A binder for this site had to cover greasy side chains while accommodating the charges right beside them. The target was a thermonuclease family protein from Desulfovibrionaceae, possibly one domain of it. Its site was mostly loops, where L21, I25, Y78 and F79 lay among the acidic D20 and the basic R75, K77 and R80.

Target sequence: MDAVVMRIVDGDTIIVDIPDLPPVIGKNIGIRISGCDTPELHDKRPEMRTLAIQAKHFVTTLLQGRKIRLKNIKRGKYFRLIADVEVGESSLSTLLIDKGFARPYSGGKRNW

The starting design was a 63-residue minibinder that met the site with three helices.

Starting sequence: SVATMEEIMDLIVLILTTNSPLLKRRLRRKLMRKVREVMKKSPGFEEARERFGEEEEAEEAAQ

Predicted structure:
């Protein structure tokens, strides 16, 4: 599914437009990146806040203003979708984990 | 309502994951009917979506 990246919320959450949906529905949709977890921007630990900012910056550099491909789309919380995000031949979750910006995550407790 | 917003989310996922053009068109019509129902009860769909997200976040934080 094609989407256009409008904003980066943090390292594992982005806002997109999905043109295939009716306009009233398809704008400003939150996407939770499947399979990984990034530190929270508001973590009480300074080193985790720094890592969260770095993750957000990395995703911003890769995705801002670009077309992306969403795969394995699932219903998430807070009127968000959960999806795999592909940029070219790469998986965003794999890139984030390899860079040390994210940990593998499939649900449950978040351990940073 | 919360139930209607959840149904809308389920329809969105079905539309985005369905390969049948005919089924997609039927699901889009059903989706828009539900959206119109929400818009009759609130100033607009975007406001209803924001309220739903806020309510769900508040319920999660209260646990």
């Amino acid at each position: 599914m094609d989407a256009v990246v409008m904003r980066i919320v943090d390292g594992d959450t982005i806002i997109v437009d999905i043109p295939d949906l009716p306009p009233v529905i398809g704008k400003n949709i939150g996407i939770r990146i499947s399979g990984c977890d990034t530190p929270e921007l508001h973590d009480k630990r300074p080193e985790m806040r720094t890592l969260a900012i770095q993750a957000k910056h990395f995703v911003t550099t890769l995705l801002q203003g670009r077309k992306i491909r969403l795969k394995n789309i699932k219903r998430g919380k807070y009127f968000r979708l959960i999806a795999d995000v592909e940029v070219g031949e790469s998986s965003l979750s794999t890139l984030l984990i390899d860079k040390g910006f994210a940990r593998p995550y499939s649900g449950g407790k978040r351990n940073w | 309502s919360v139930a209607t917003m959840e149904e809308i989310m389920d329809l969105i996922v079905l539309i985005l994951t369905t390969n049948s053009p005919l089924l997609k068109r039927r699901l889009r019509r059903k989706l828009m009917r539900k959206v119109r129902e929400v818009m009759k009860k609130s100033p607009g769909f975007e406001e209803a979506r924001e309220r739903f997200g806020e309510e769900e976040e508040a319920e999660e934080a209260a646990q």

All structures and all verdicts on binding were computed, not measured. Each mutant was built from and compared with the working design, the best one up to that point.

## Mutant 1: F45→Q

F45, on the binder's third helix, rested against the target's I25 and F79. Introducing F45→Q was predicted to lower binding. The glutamine found no steady partner, the pose shifted, and the binder's I8 and I12 lost touch with target F79. A polar amide was probably a poor substitute for a ring between hydrophobic side chains.

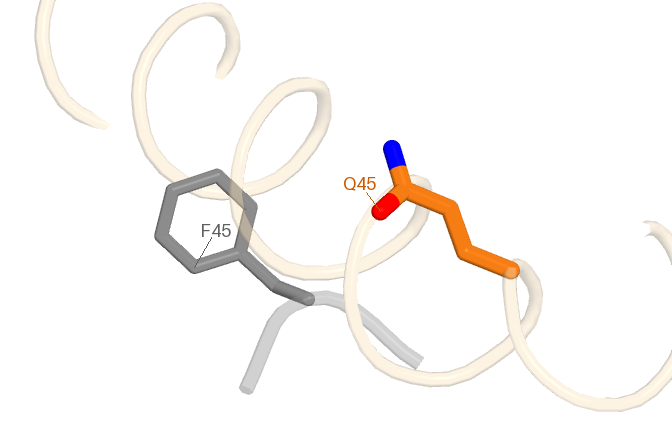
F45→Q with the old binder laid onto the new pose, in close-up colours of gray for the old side chain, orange for the new and blue for target residues, though none is close enough to draw here. Only one of the repeated predictions is pictured each time, with dashes for its possible hydrogen bonds; only those that persist from model to model count as bonds in the text.

## Mutant 2: R49→Q

One turn along, binder R49 hydrogen-bonded to the backbone of target K27 and lay against F79. For R49→Q, the computed call was weaker binding. Glutamine kept neither interaction, and the binder's I8 and I12 again left target F79. The shorter, neutral side chain apparently could not bridge the ring and the backbone.

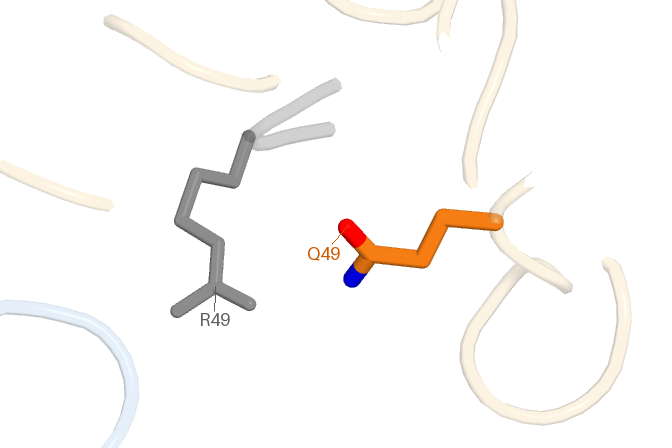
R49→Q with the old binder laid onto the new pose, and no target residue near enough to draw.

## Mutant 3: E56→M

E56, also on the third helix, touched the target's K77 and Y78 and hydrogen-bonded to the Y78 backbone. The E56→M mutant was predicted to roughly match the working design and was not kept. Methionine retained only the packing against Y78, which binder F52 now also reached. The hydrogen bond seemed dispensable, or else extra packing made up for it.

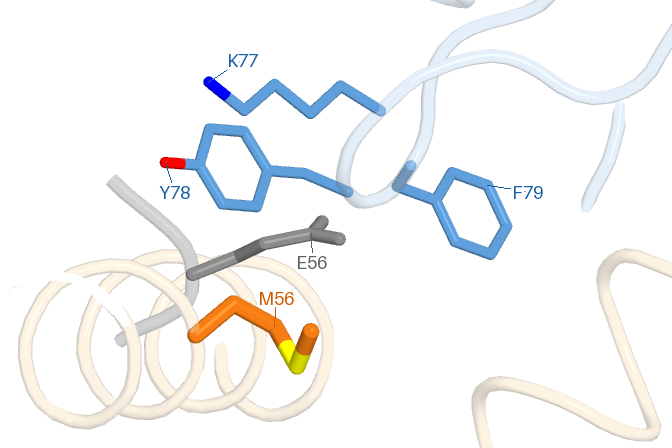
E56→M beside target K77, Y78 and F79.

## Mutant 4: R28→K + F52→L

R28, on the binder's second helix, made a salt bridge and a backbone hydrogen bond with target D20, while binder F52 leaned on F79. With R28→K + F52→L in place, modelled binding fell. Both replacements preserved those interactions, but the binder's I8, M9 and I12 lost the target's F79, R80 and L81, respectively. Smaller side chains may have altered the seating, though neither mutation could be blamed alone.

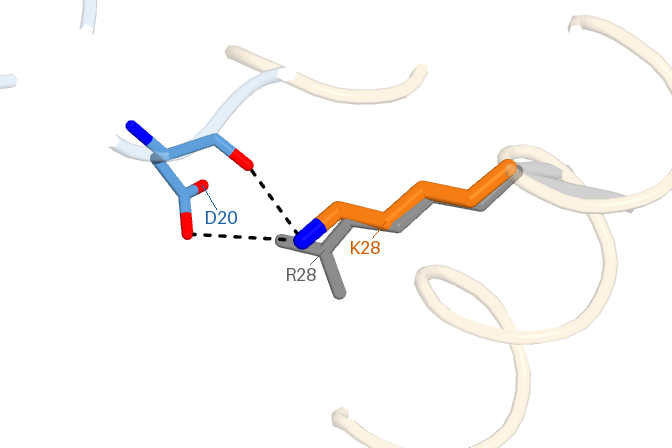
R28→K beside target D20.

## Mutant 5: L16→I

L16, on the binder's first helix, nestled among the target's M1, I18, L21 and I73. Introducing L16→I lowered predicted binding. Isoleucine reached M1 and I73 but missed I18 and L21. It branches closer to the backbone than leucine, so the same atoms probably filled this pocket less well.

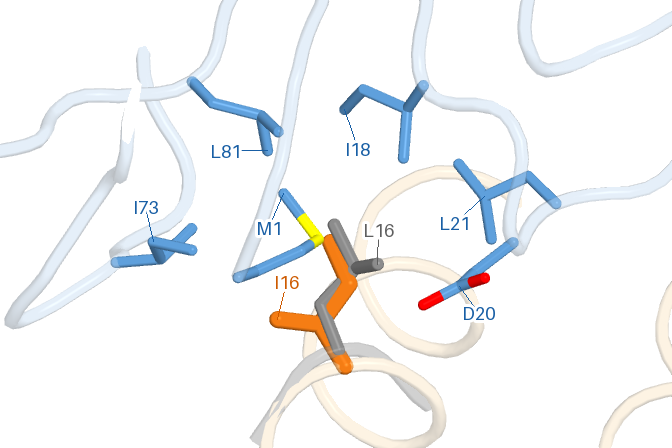
L16→I among target M1, I18, D20, L21, I73 and L81.

## Mutant 6: R49→L

R49→L put a purely hydrophobic residue in place of the binder arginine that spanned target F79 and the K27 backbone. The computed verdict was much weaker binding. Leucine still touched F79 but could not make the hydrogen bond, and the pose shifted. New salt bridges from binder E56 and E57 to target R80 and R7 did not rescue it, suggesting that this position needed a polar tip.

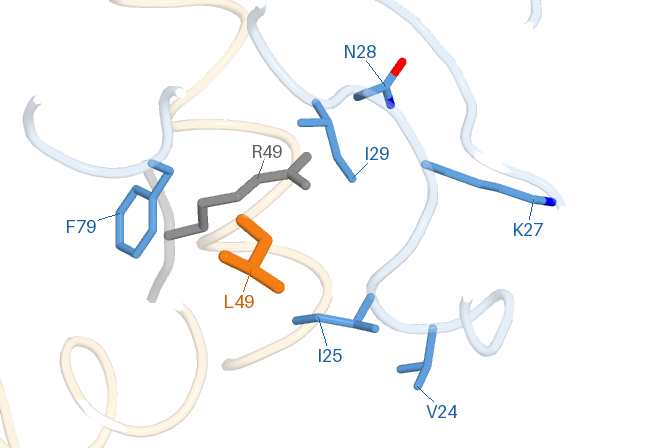
R49→L near target V24, I25, K27, N28, I29 and F79.

## Mutant 7: R49→K + E56→K

This pair changed binder R49, between target F79 and the K27 backbone, and binder E56, against target K77 and Y78. The R49→K + E56→K mutant was predicted to outperform the working design, and it took over that role.

K49 stayed on target F79 and hydrogen-bonded to the backbones of both K27 and N28. K56 touched target Y78, as did binder F52. Lysine's flexible stem and ammonium tip plausibly suited the ring and nearby carbonyls at position 49, but neither mutation was tested alone.

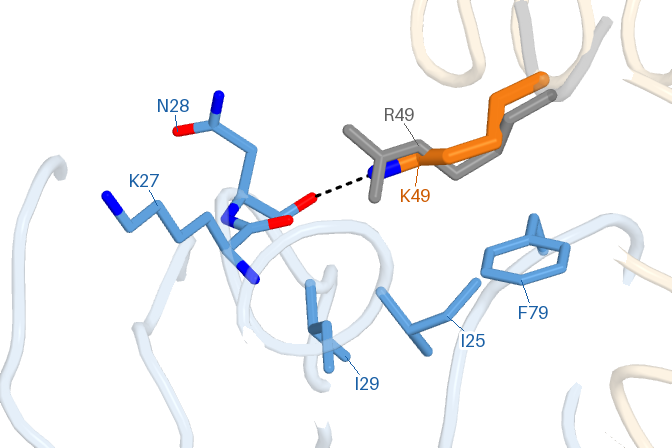
R49→K near target I25, K27, N28, I29 and F79.

## Mutant 8: E6→Q

E6, on the binder's first helix, lay along target R75 and formed a salt bridge with it. With E6→Q in place, predicted binding dropped. Glutamine kept the packing but lost the salt bridge. Because the two side chains are nearly the same shape, charge was the likely difference.

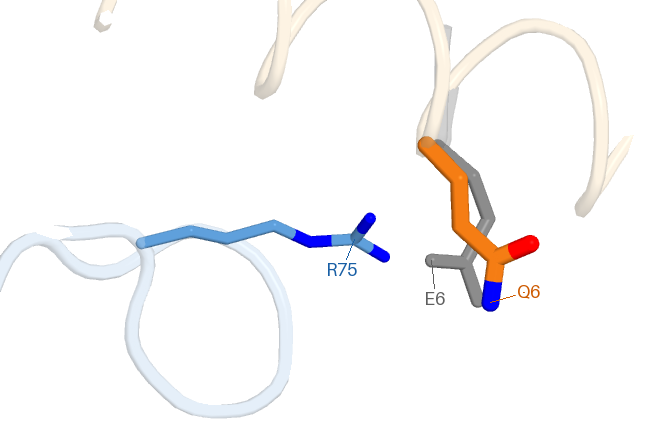
E6→Q beside target R75.

## Mutant 9: L16→Y

Binder L16 occupied the pocket formed by target M1, I18, L21 and I73. Introducing L16→Y was expected to lower binding sharply. Tyrosine touched only M1 and I73. Binder I12 also lost target I25 and F79, and binder K24 lost its salt bridge to D20. The ring was probably too bulky to settle in without disturbing its neighbours.

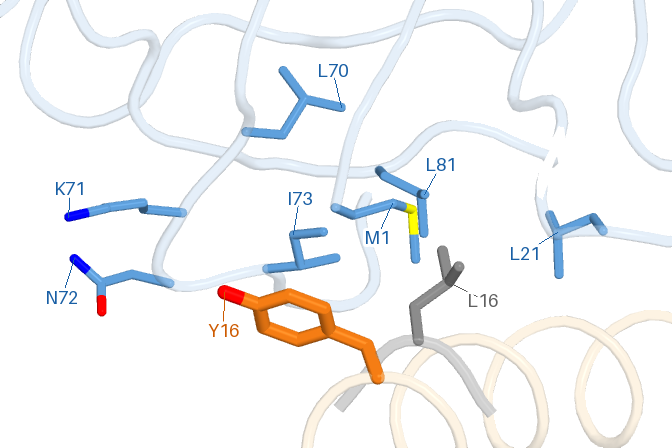
L16→Y near target M1, L21, L70, K71, N72, I73 and L81.

## Mutant 10: G53→D

G53, on the binder's third helix, only grazed target Y78. The prediction for G53→D was improved binding, and this mutant became the working design. Aspartate pressed against Y78 and hydrogen-bonded to the backbone of target F79. A short acid apparently filled the gap left by glycine and gave the loop's main chain a partner.

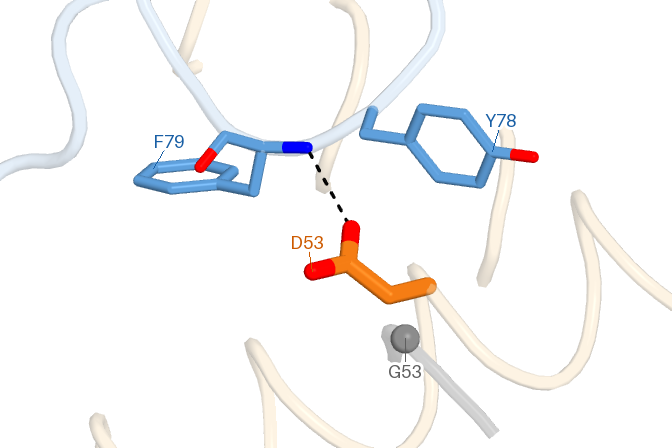
G53→D beside target Y78 and F79.

## Mutant 11: E46→P + K49→F

In the working design, binder E46 touched and hydrogen-bonded to target N28, while binder K49 linked the N28 backbone with F79. Against E46→P + K49→F, the working design was predicted to be the far better binder.

The pose shifted, leaving proline just brushing target V24 and phenylalanine against I25 and F79. Both hydrogen bonds to N28 were gone. Losing the polar tip at 49 may have hurt, as with leucine, but proline could also have strained the helix.

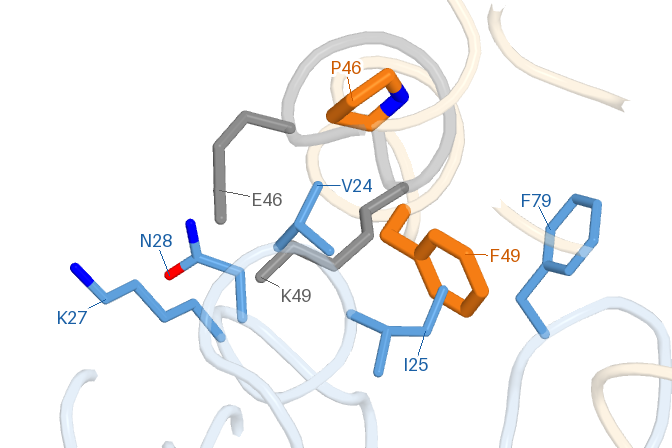
E46→P + K49→F near target V24, I25, K27, N28 and F79, with the old binder laid onto the new pose.

## Mutant 12: E6→W + K56→W

Binder E6 was paired with target R75, and binder K56 lay against K77 and Y78. With E6→W + K56→W in place, computed binding fell. Each tryptophan touched the same residues as its predecessor, but the salt bridge to R75 disappeared. That loss echoed E6→Q, although a cost from W56 could not be excluded.

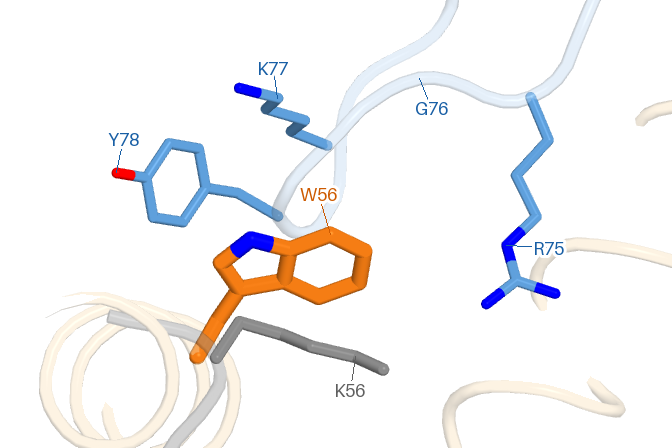
K56→W near target R75, G76, K77 and Y78.

## Mutant 13: M9→L

M9, on the binder's first helix, contacted the target's R75, F79 and R80. Introducing M9→L raised predicted binding, and the mutation was carried forward. Leucine kept R75 and F79 but no longer reached R80, so the contacts did not explain the gain. Perhaps the less flexible side chain paid a smaller price for being held still.

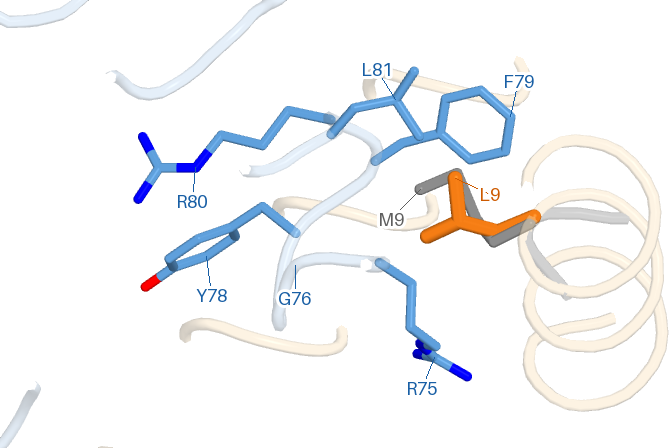
M9→L among target R75, G76, Y78, F79, R80 and L81.

## Mutant 14: E59→Q

E59, late in the binder's third helix, had no lasting contact with the target. For E59→Q, modelled binding was about unchanged, and the working design stayed. Glutamine found no partner either, so charge here seemed to matter little.

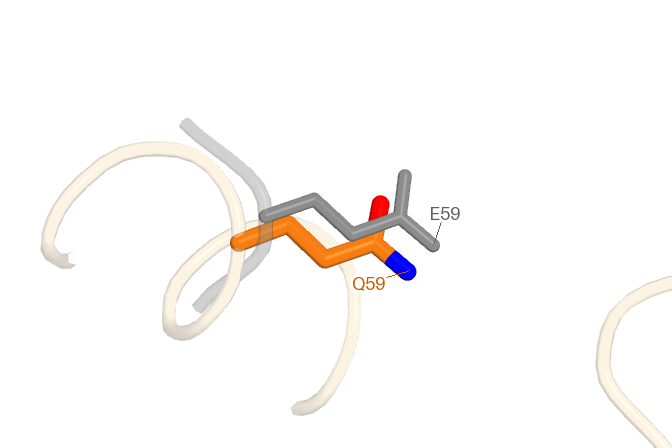
E59→Q, with no target residue near enough to draw.

## Mutant 15: E6→W + L16→F

These mutations replaced binder E6, the partner of target R75, and binder L16, seated among M1, I18, L21 and I73. The working design was predicted to bind better than E6→W + L16→F.

W6 touched target R75 and K77 without a salt bridge, and F16 traded target I73 for D20. As in the tyrosine mutant, binder I12 lost target I25 and F79, and binder K24 lost D20. That repetition suggested crowding by a ring at 16, though the missing charge at 6 may also have contributed.

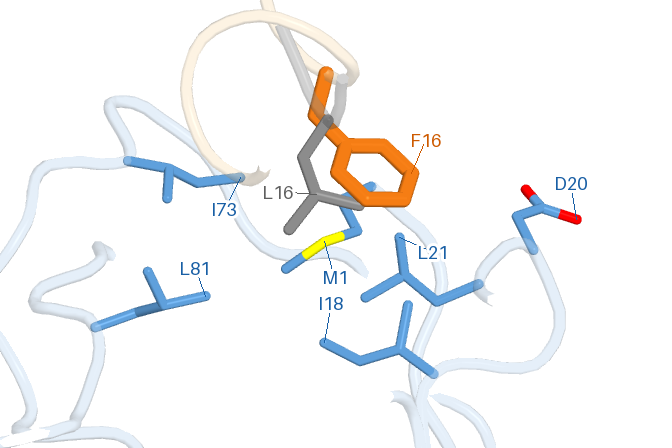
L16→F among target M1, I18, D20, L21, I73 and L81.

## Mutant 16: E46→D

Binder E46 packed against target N28 and hydrogen-bonded to it. With E46→D in place, predicted binding stayed about level, and the mutation was not kept. The shorter aspartate scarcely reached N28, which suggested that this contact contributed little.

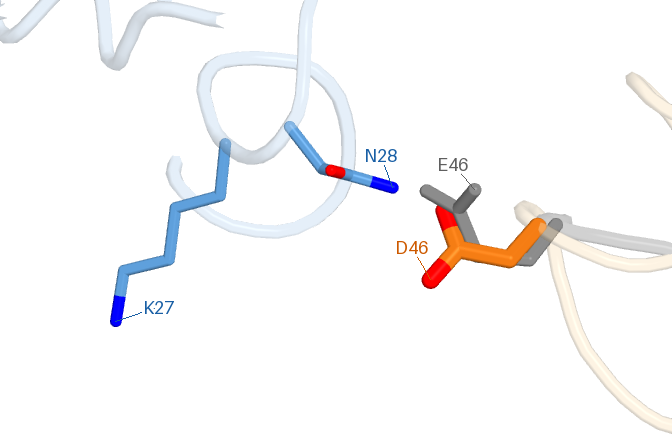
E46→D near target K27 and N28.

## Mutant 17: E60→W

E60, near the binder's C-terminus, lay against target K77 and formed a salt bridge with it. Introducing E60→W was predicted to leave binding essentially intact, and the working design was retained. Tryptophan made only glancing contact with K77. The lost ion pair may have been too exposed to water to be worth much.

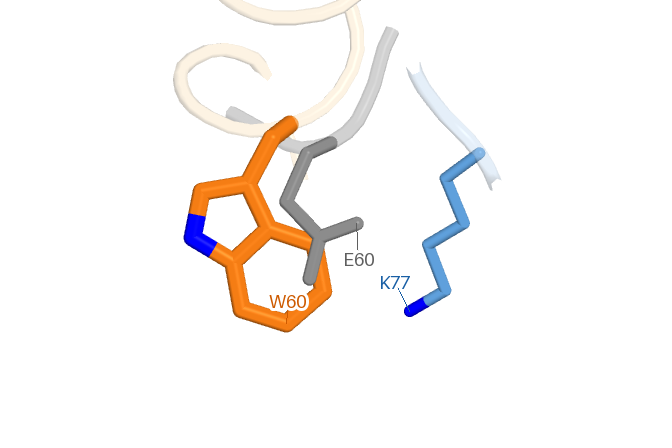
E60→W beside target K77.

## Mutant 18: K49→E

K49→E reversed the charge of the binder lysine that lay on target F79 and hydrogen-bonded to the N28 backbone. The computed call was far weaker binding. Glutamate held no steady contact, binder I12 left target I25 and F79, and binder E6 lost its packing on R75. A carboxylate cannot donate hydrogen bonds and would probably be repelled by the carbonyls that suited lysine.

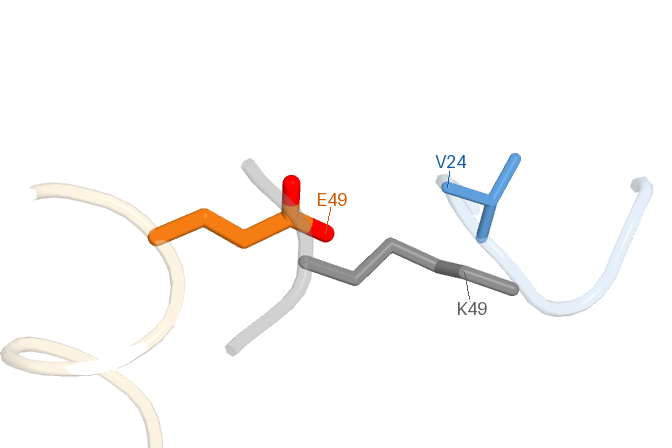
K49→E near target V24, with the old binder laid onto the new pose.

## What the target asked for

The best design overall was mutant 13, carrying M9→L + R49→K + G53→D + E56→K. It was predicted to bind far better than the start, and its interface was modelled with confidence.

Final sequence: SVATMEEILDLIVLILTTNSPLLKRRLRRKLMRKVREVMKKSPGFEEAKERFDEEKEAEEAAQ

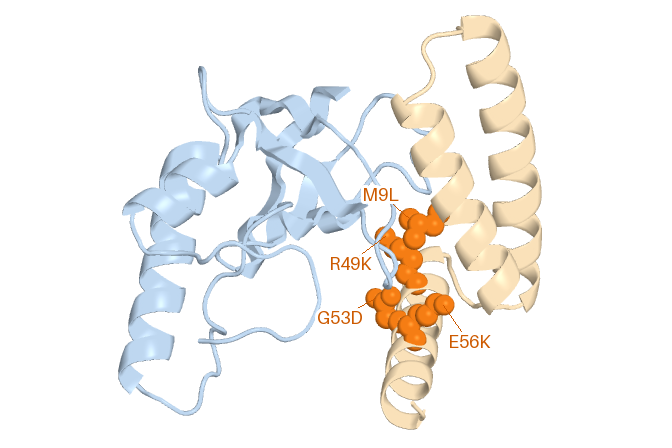
The final complex, with the target pale blue, the binder pale orange and side chains that differ from the start as orange spheres.

The predictions favored a hydrophobic cradle around target F79, built from the binder's M5, I8, L9, I12, F45 and F52. Leucine beat methionine at 9, and glutamine at 45 was unfavorable. In the pocket of target M1, I18, L21 and I73, they favored leucine at binder position 16 over isoleucine or a ring.

Around that core, they favored well-placed charges. Binder position 49 did best with a long, positive side chain that could lie on target F79 and hydrogen-bond to the backbone at K27 or N28, while every design with a neutral or acidic residue there fared worse. Aspartate at 53 suited the target's F79 backbone, and glutamate at 6 suited R75. Binder D10 also paired with R75, and K24 and R28 with target D20, though none was tested alone.

Binder positions 46, 56, 59 and 60 tolerated the single mutations tried. The changes to avoid, by these predictions, were those that removed the charge at 6 or 49, reshaped the side chain at 16, or loosened the packing around target F79.